# Nanobody mutations at the surface of a DUF4279 protein

The target was a DUF4279 domain-containing protein from Cyanobacteriota. Its site consisted of strands bearing tyrosines and acidic side chains, together with the surrounding loops.

Target sequence: MESEIYAYFQLVGMEFDPDDVTAKVGIKPTEIWRIGDLITSRGTRRHKQNGWSVYSQVENSIYLEDYVKSVLEQLQPGWQSLVELCKRYDAEISCVIYYRSGSVPAIHFDRYLVEMAHQLNAEIDVDFYVLPEEISAA

Starting nanobody: QWQLVESGGGLVQAGGSLRLSCTASGFIFRFRIVGWYRQTAGNEREWVAFIFGPSLARYADSVKGRFTISRDNAKNTVYLQMNSLKPEDTAVYYCATASVKDPSDLSWGQGTPVTVSS

Backbone model:
């Protein structure tokens, strides 16, 4: 396997409870966090906002849009409630690509995807990491 | 609250094998970068192996060909199979995980000691 892709939707804000988001949208989130939660086990940094996130269920595709569409499909049951929440809080569609070699992952946002991101008032963020080639052990 | 619990360490003779396990609560390993570091006395922790997604694995040169990382998403568990162990592999082994967006921000378990005797 030459690359891996992750995609997720997240909603962050100061004045919401992630459990209330779940109740309003009727969608089980993948991960949540609250203000004051430790970010890492060794660090002193703590989350400064509450968060609610849903991750793509797709695996083993080189097309980023497959991952994002999986996220959007999971959000459909609560779409109208989520759109209303996104007016008050910060929404992002986050994409992360880890690439080692081989076929470069395709990055494409069709008109449907762009329209859905617009309705959510969501930023789209793509982080692309190039992993170095492995070096044989001596 | 999140928790990472390592197990499987112990004393083994050179040339032997051990399998380390790390089980998470509060994290879903399927959606994270997961791996192993190790630390010898007086030294900084060094990375050993990481797995991205279902099968993209990276290994430190010193363990390549001898160690295998894998995950079982149903058990929210990652494994490190350590074969052909050498005395130089003696260390405390730490399970580590990061969000995919910030792979340098690691969360750690408490460690499991491994001793390889000659």
């Amino acid at each position: 396997m030459e690359s891996e892709i992750y995609a997720y939707f997240q909603l962050v804000g100061m004045e919401f409870d992630p459990d209330d988001v779940t109740a309003k949208v009727g969608i089980k989130p993948t991960e949540i966090w609250r203000i004051g939660d430790l970010i890492t086990s060794r660090g002193t940094r703590r989350h400064k906002q509450n968060g609610w996130s849903v991750y793509s269920q797709v695996e083993n595709s080189i097309y980023l849009e497959d991952y994002v569409k999986s996220v959007l499909e999971q959000l459909q049951p609560g779409w109208q409630s989520l759109v209303e929440l996104c007016k008050r809080y910060d929404a992002e569609i986050s994409c992360v690509i880890y690439y080692r070699s081989g076929s470069v992952p395709a990055i494409h946002f069709d008109r449907y995807l762009v329209e859905m991101a617009h309705q959510l008032n969501a930023e789209i963020d793509v982080d692309f990491y190039v992993l170095p080639e492995e070096i044989s052990a001596a | 609250q999140w928790q990472l619990v390592e197990s499987g360490g112990g004393l083994v003779q050179a040339g032997g094998s051990l399998r380390l396990s790390c089980t998470a609560s509060g994290f879903i390993f399927r959606f994270r970068i997961v791996g192993w570091y190790r630390q010898t006395a007086g030294n900084e922790r060094e990375w050993v192996a990481f797995i991205f997604g279902p099968s993209l694995a990276r290994y430190a040169d010193s363990v390549k060909g001898r160690f295998t990382i894998s995950r079982d998403n149903a058990k929210n568990t990652v494994y490190l199979q350590m074969n052909s162990l050498k005395p130089e592999d003696t260390a405390v082994y730490y399970c580590a995980t990061a969000s995919v967006k910030d792979p340098s921000d690691l969360s750690w378990g408490q460690g499991t000691p491994v001793t390889v005797s000659s």

All structures and binding effects here were computed, and none is an experimental finding. Numbering is sequential along each chain and follows no antibody scheme. Each mutant was made from and compared with the reference, meaning the best design so far, initially the starting nanobody.

## L56F, V100A and D105P

The mutant with L to F at position 56, V to A at position 100 and D to P at position 105 was predicted to associate far less readily than the reference. Binder L56 had rested against target S3, E4 and R100, binder V100 had covered target Y6 and V96, and binder D105 had paired with target R45. No reliable pose emerged, so the bulkier ring, reduced nonpolar surface and missing charge were all possible causes.

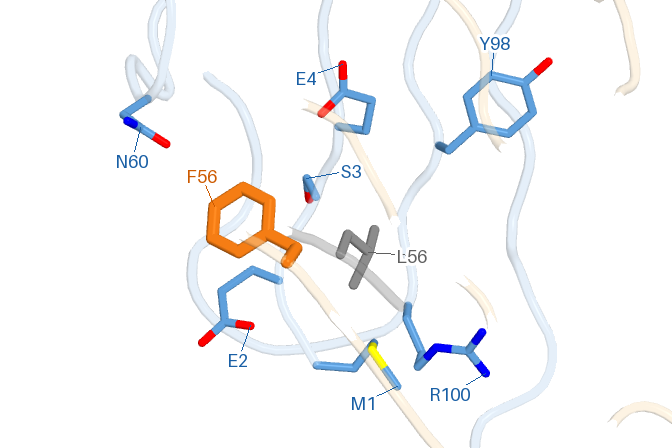
L to F at position 56 near target S3, E4 and R100, with the old side chain gray, the new one orange and target residues blue. Only one of the repeated predictions is pictured each time, with dashes for its possible hydrogen bonds; a bond that most other predictions lack is treated as absent in the text.

## G53R and P54Y

With G to R at position 53 and P to Y at position 54, the modelled interface bound far worse. In CDR2, the G53 backbone had hydrogen-bonded to target Y6, and P54 had touched target E4. Glycine and proline often shape tight turns, which two large replacements could have distorted, although the mutant's placement was uncertain.

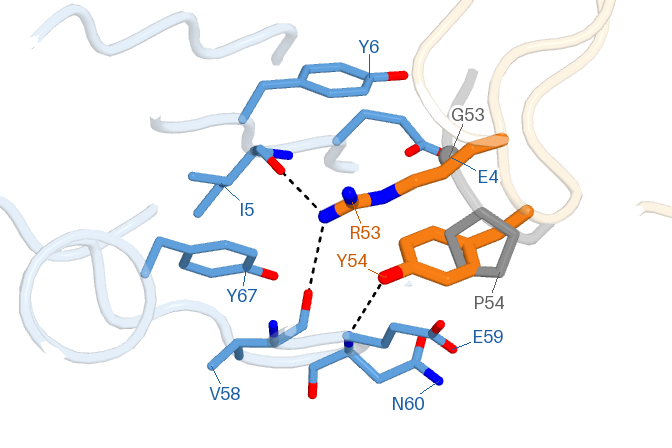
G to R at position 53 and P to Y at position 54, near target E4, Y6 and E59.

## G53N, L56Q and L106K

For predicted binding, combining G to N at position 53, L to Q at position 56 and L to K at position 106 was very harmful. Binder L106 had only grazed target T40 and S41, whereas both CDR2 residues had made definite contacts. That made CDR2 the likelier source of trouble, but there was no dependable pose to check.

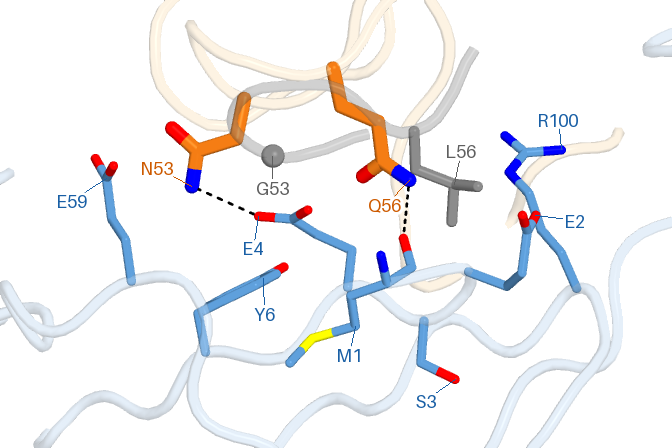
L to Q at position 56 and G to N at position 53, near target E4, Y6 and R100.

## F52L, G53R and L56V

A mutant carrying F to L at position 52, G to R at position 53 and L to V at position 56 was expected to associate much less readily. Binder F52 had lain against target E4, Y98 and L131. The new complex could not be modelled confidently, but the smaller side chains may have left gaps while arginine crowded the turn.

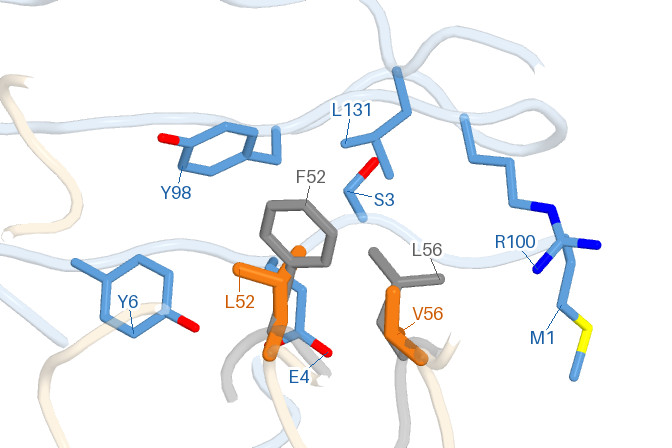
F to L at position 52 and L to V at position 56, near target E4, Y98 and L131.

## I28P, S99G and S104G

After I to P at position 28 and S to G at positions 99 and 104, the interface was predicted to bind far worse. Binder I28 had only brushed target T30, and neither serine had held a steady contact, so lost contacts did not explain the result. With no settled pose, a bent CDR1 or an overly flexible CDR3 remained conjecture.

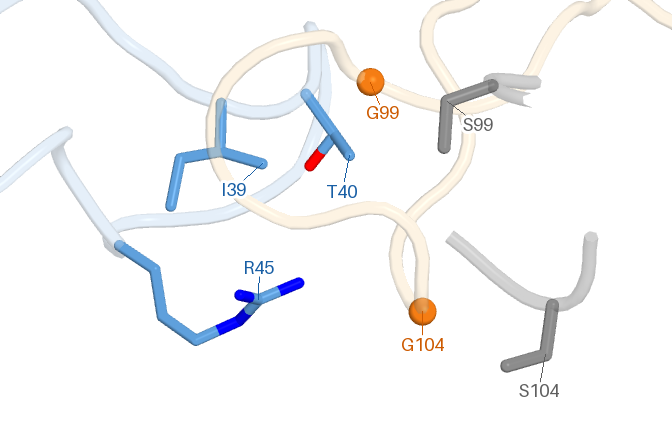
S to G at positions 99 and 104, overlaid on the reference pose near target I39, T40 and R45.

## F52H and D105Q

Pairing F to H at position 52 with D to Q at position 105 was highly detrimental to computed binding and left no credible pose. Histidine offered target Y98 and L131 a smaller, more polar ring, and neutral glutamine could not preserve the salt bridge to target R45. Either might have been responsible.

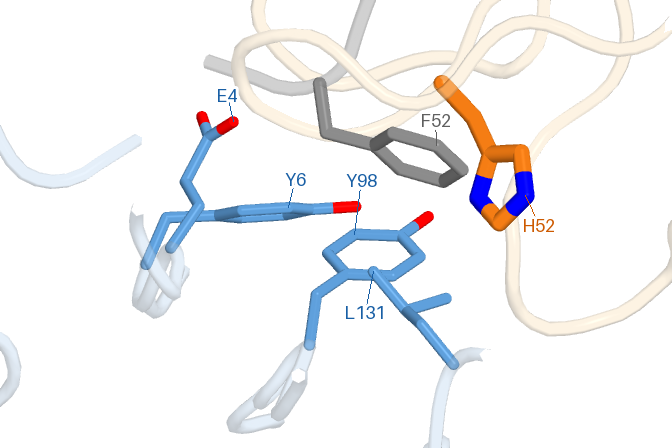
F to H at position 52, near target E4, Y6, Y98 and L131.

## F52R, G53Y and P103F

With F to R at position 52, G to Y at position 53 and P to F at position 103, the nanobody was predicted to associate far less readily. Binder F52 and P103 had both leaned on target Y98, with the proline also meeting target Y129. Changing charge and bulk around this aromatic patch may have spoiled the fit, though the resulting geometry was unclear.

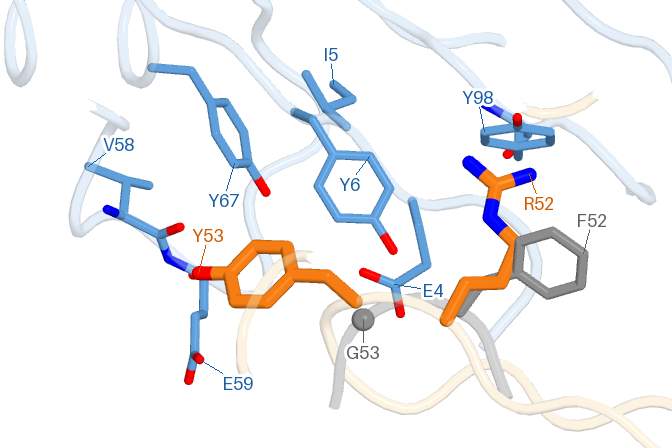
F to R at position 52 and G to Y at position 53, overlaid on the reference pose near target E4, Y6 and Y98.

## L56N and S107R

For L to N at position 56 with S to R at position 107, the computed interface bound much worse and lacked a trustworthy arrangement. Polar asparagine was probably a poor substitute for leucine's packing. Binder S107 had merely skimmed target I39, T40 and S41, and an arginine there might also have been repelled by that loop's basic residues.

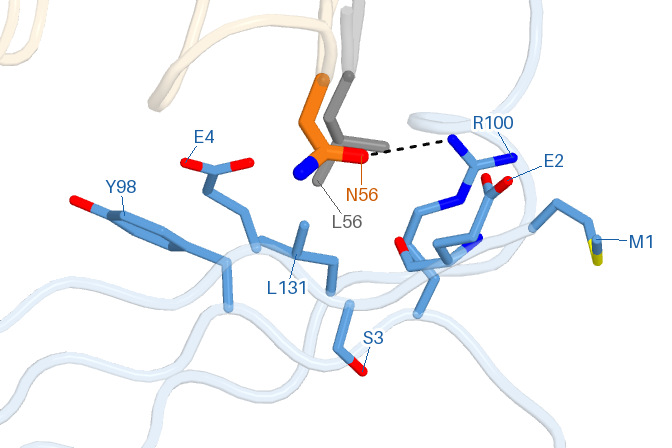
L to N at position 56, near target S3, E4 and R100.

## V100P

On its own, V to P at position 100 was very harmful to predicted binding. The valine had contacted target Y6 and V96 while its backbone hydrogen-bonded to target Y98. The mutant could not be placed reliably, perhaps because proline's restricted backbone did not suit CDR3 in this sequence context.

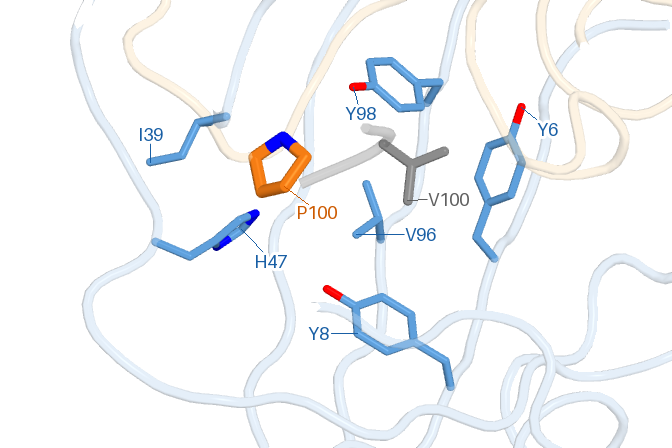
V to P at position 100, overlaid on the reference pose near target Y6, V96 and Y98.

## F52R, L56D and S107H

The mutant with F to R at position 52, L to D at position 56 and S to H at position 107 was expected to associate far less readily. Two hydrophobic contact residues became charged, and the aspartate may have been repelled by target E4. No convincing pose was found, and the starting nanobody remained the reference.

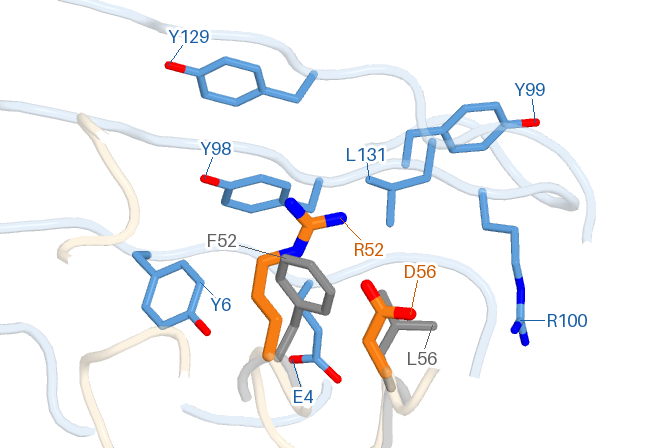
L to D at position 56 and F to R at position 52, overlaid on the reference pose near target E4, Y98 and R100.

## R58N

With R to N at position 58, the modelled interface bound better, and this mutant became the reference. Arginine had lain against target P132, whereas asparagine hydrogen-bonded to target R100. The new bond, or the removal of a positive charge near that target arginine, plausibly outweighed a lost contact between binder P103 and target Y98.

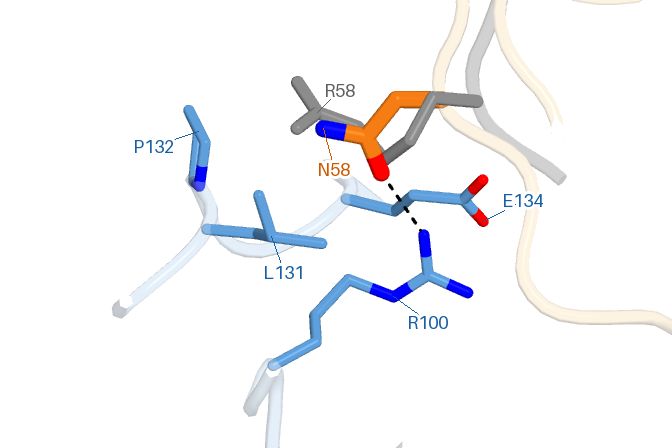
R to N at position 58, near target R100 and P132.

## S99R and V100P

Together, S to R at position 99 and V to P at position 100 benefited predicted binding, and both were carried forward. Where serine had lacked a steady partner, binder R99 formed a salt bridge with target E31 and a hydrogen bond to the target I39 backbone. Proline preserved valine's contacts with target Y6 and V96 and its backbone bond to target Y98. Binder N58, K101 and W108 also gained contacts with target P132, V96 and R42, respectively.

The same proline had been very damaging alone, so its effect evidently depended on context. The long arginine may have anchored CDR3 in a shape that accommodated it, but R99 was never tested separately, and position 58 had also changed in the meantime.

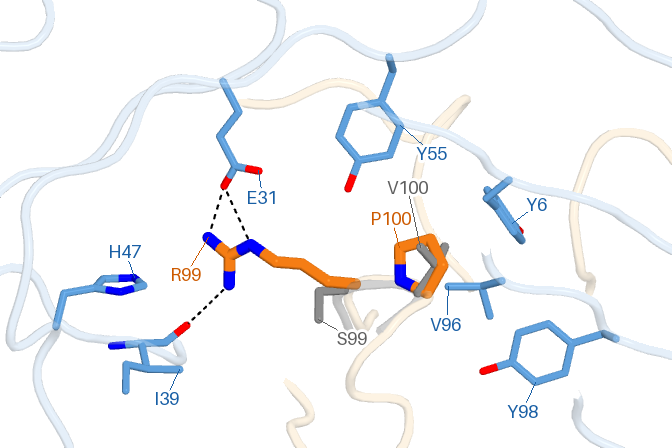
S to R at position 99 and V to P at position 100, near target E31, I39, V96 and Y98.

## P54N

The mutant with P to N at position 54 was predicted to associate about as readily as the reference and was not kept. Proline had by then been resting on target E59. Asparagine instead hydrogen-bonded to the target S3 backbone and engaged target E4 through packing and a backbone bond. Gains elsewhere, including binder F52 against target Y6, were apparently offset by losses, including binder L56 against target E4 and L131.

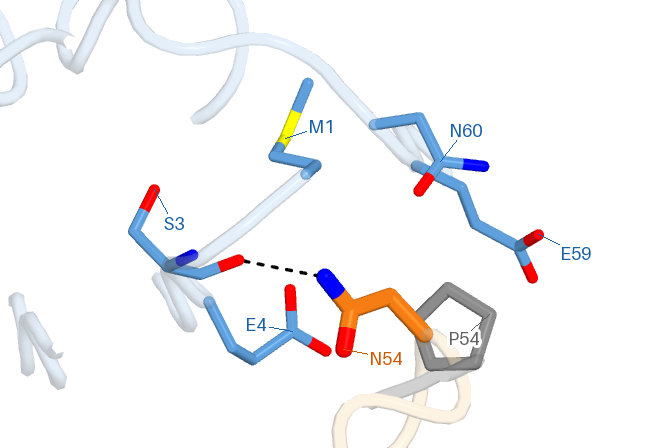
P to N at position 54, near target S3, E4 and E59.

## F31M and K101T

With F to M at position 31 and K to T at position 101, the computed interface bound far worse, with no reliable pose. Binder K101 had formed salt bridges with target E92, D125 and D127, an acidic cluster that short, neutral threonine could not complement. That was a likely cost, although removing the binder's F31 ring from target T30 and Y55 may also have mattered.

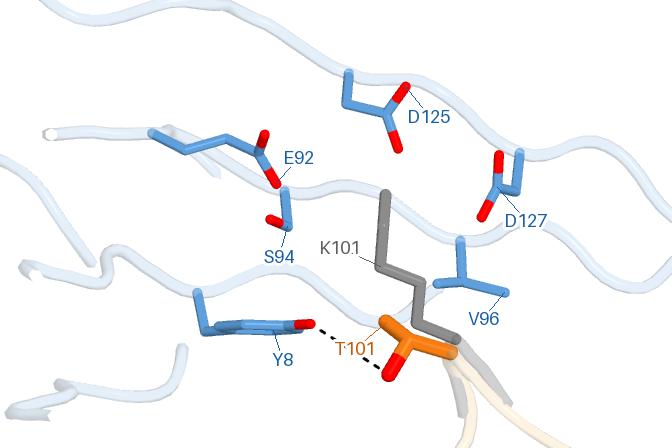
K to T at position 101, near target E92, D125 and D127.

## F29L, A57Q and N58I

For modelled binding, the combination of F to L at position 29, A to Q at position 57 and N to I at position 58 was beneficial, and it became the reference. Binder position 29 had no steady contact before or after, and position 57 kept its backbone bond to target R100. Isoleucine gave up asparagine's hydrogen bonds and only brushed target R100, L131 and P132. These contacts did not explain the gain, but they suggested that the asparagine's bonds were dispensable.

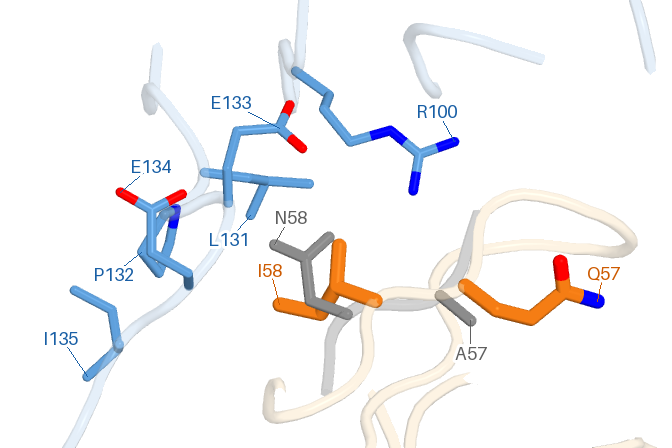
N to I at position 58 and A to Q at position 57, near target R100, L131 and P132.

## I33H and D105K

With I to H at position 33 and D to K at position 105, the nanobody was expected to associate much less readily, and its placement became uncertain. Binder I33 had sat against target Y6 and Y98, and binder D105 had paired with target R45. Histidine may have disrupted the nonpolar packing, while lysine probably turned attraction into repulsion.

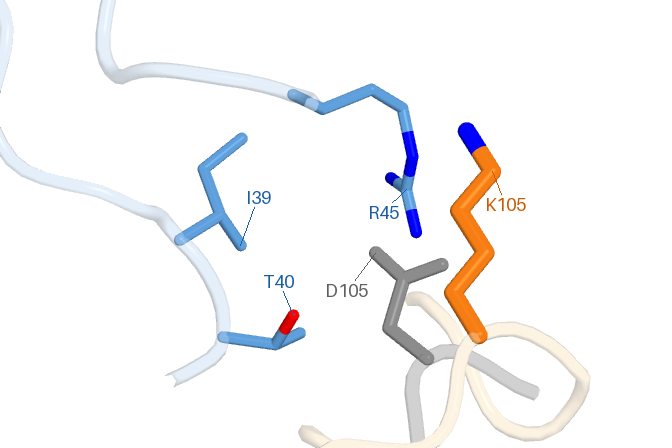
D to K at position 105, near target I39, T40 and R45.

## S55K

After S to K at position 55, the interface was predicted to bind about the same, so the reference stood. Serine had made only glancing contact with target M1 and N60, and lysine found no lasting partner, presumably because it faced solvent.

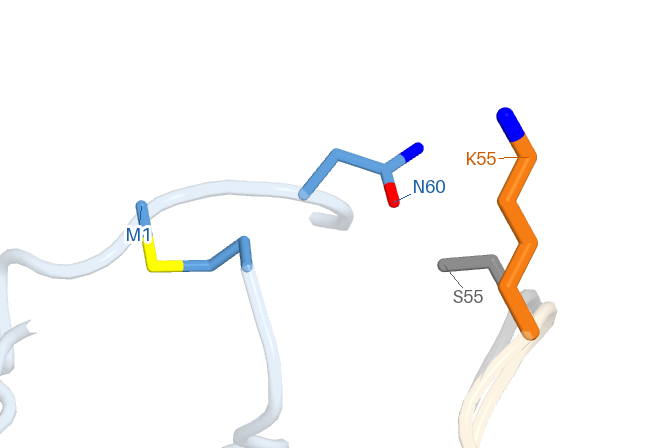
S to K at position 55, near target M1 and N60.

## The resulting design

The best design overall carried F to L at position 29, A to Q at position 57, R to I at position 58, S to R at position 99 and V to P at position 100. It was predicted to bind far better than the starting nanobody, with a confidently modelled interface.

Final sequence: QWQLVESGGGLVQAGGSLRLSCTASGFILRFRIVGWYRQTAGNEREWVAFIFGPSLQIYADSVKGRFTISRDNAKNTVYLQMNSLKPEDTAVYYCATARPKDPSDLSWGQGTPVTVSS

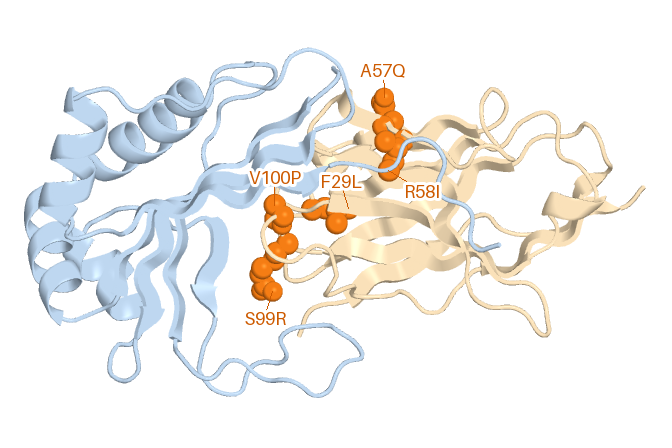
The whole final complex, with the target pale blue, the binder pale orange and side chains that differ from the start as orange spheres.

## What the predictions favored

The predictions favored a nonpolar core bordered by complementary charges. Binder I33, F52, P100 and P103 covered the patch around target Y6 and Y98, with the F31 ring and aliphatic L56 extending the packing. In CDR3, positive R99 met target E31, positive K101 met target E92, D125 and D127, and negative D105 met target R45. A neutral residue was preferred to arginine at binder position 58, while positions 54 and 55 each tolerated a polar replacement.

The binder changes to avoid were replacing G53, putting polar or charged side chains at positions 33, 52 or 56, and removing the charges at 101 or 105, although all these warnings came from combined mutations. Proline at position 100 was favored only in designs that also had R99 and a neutral residue at 58.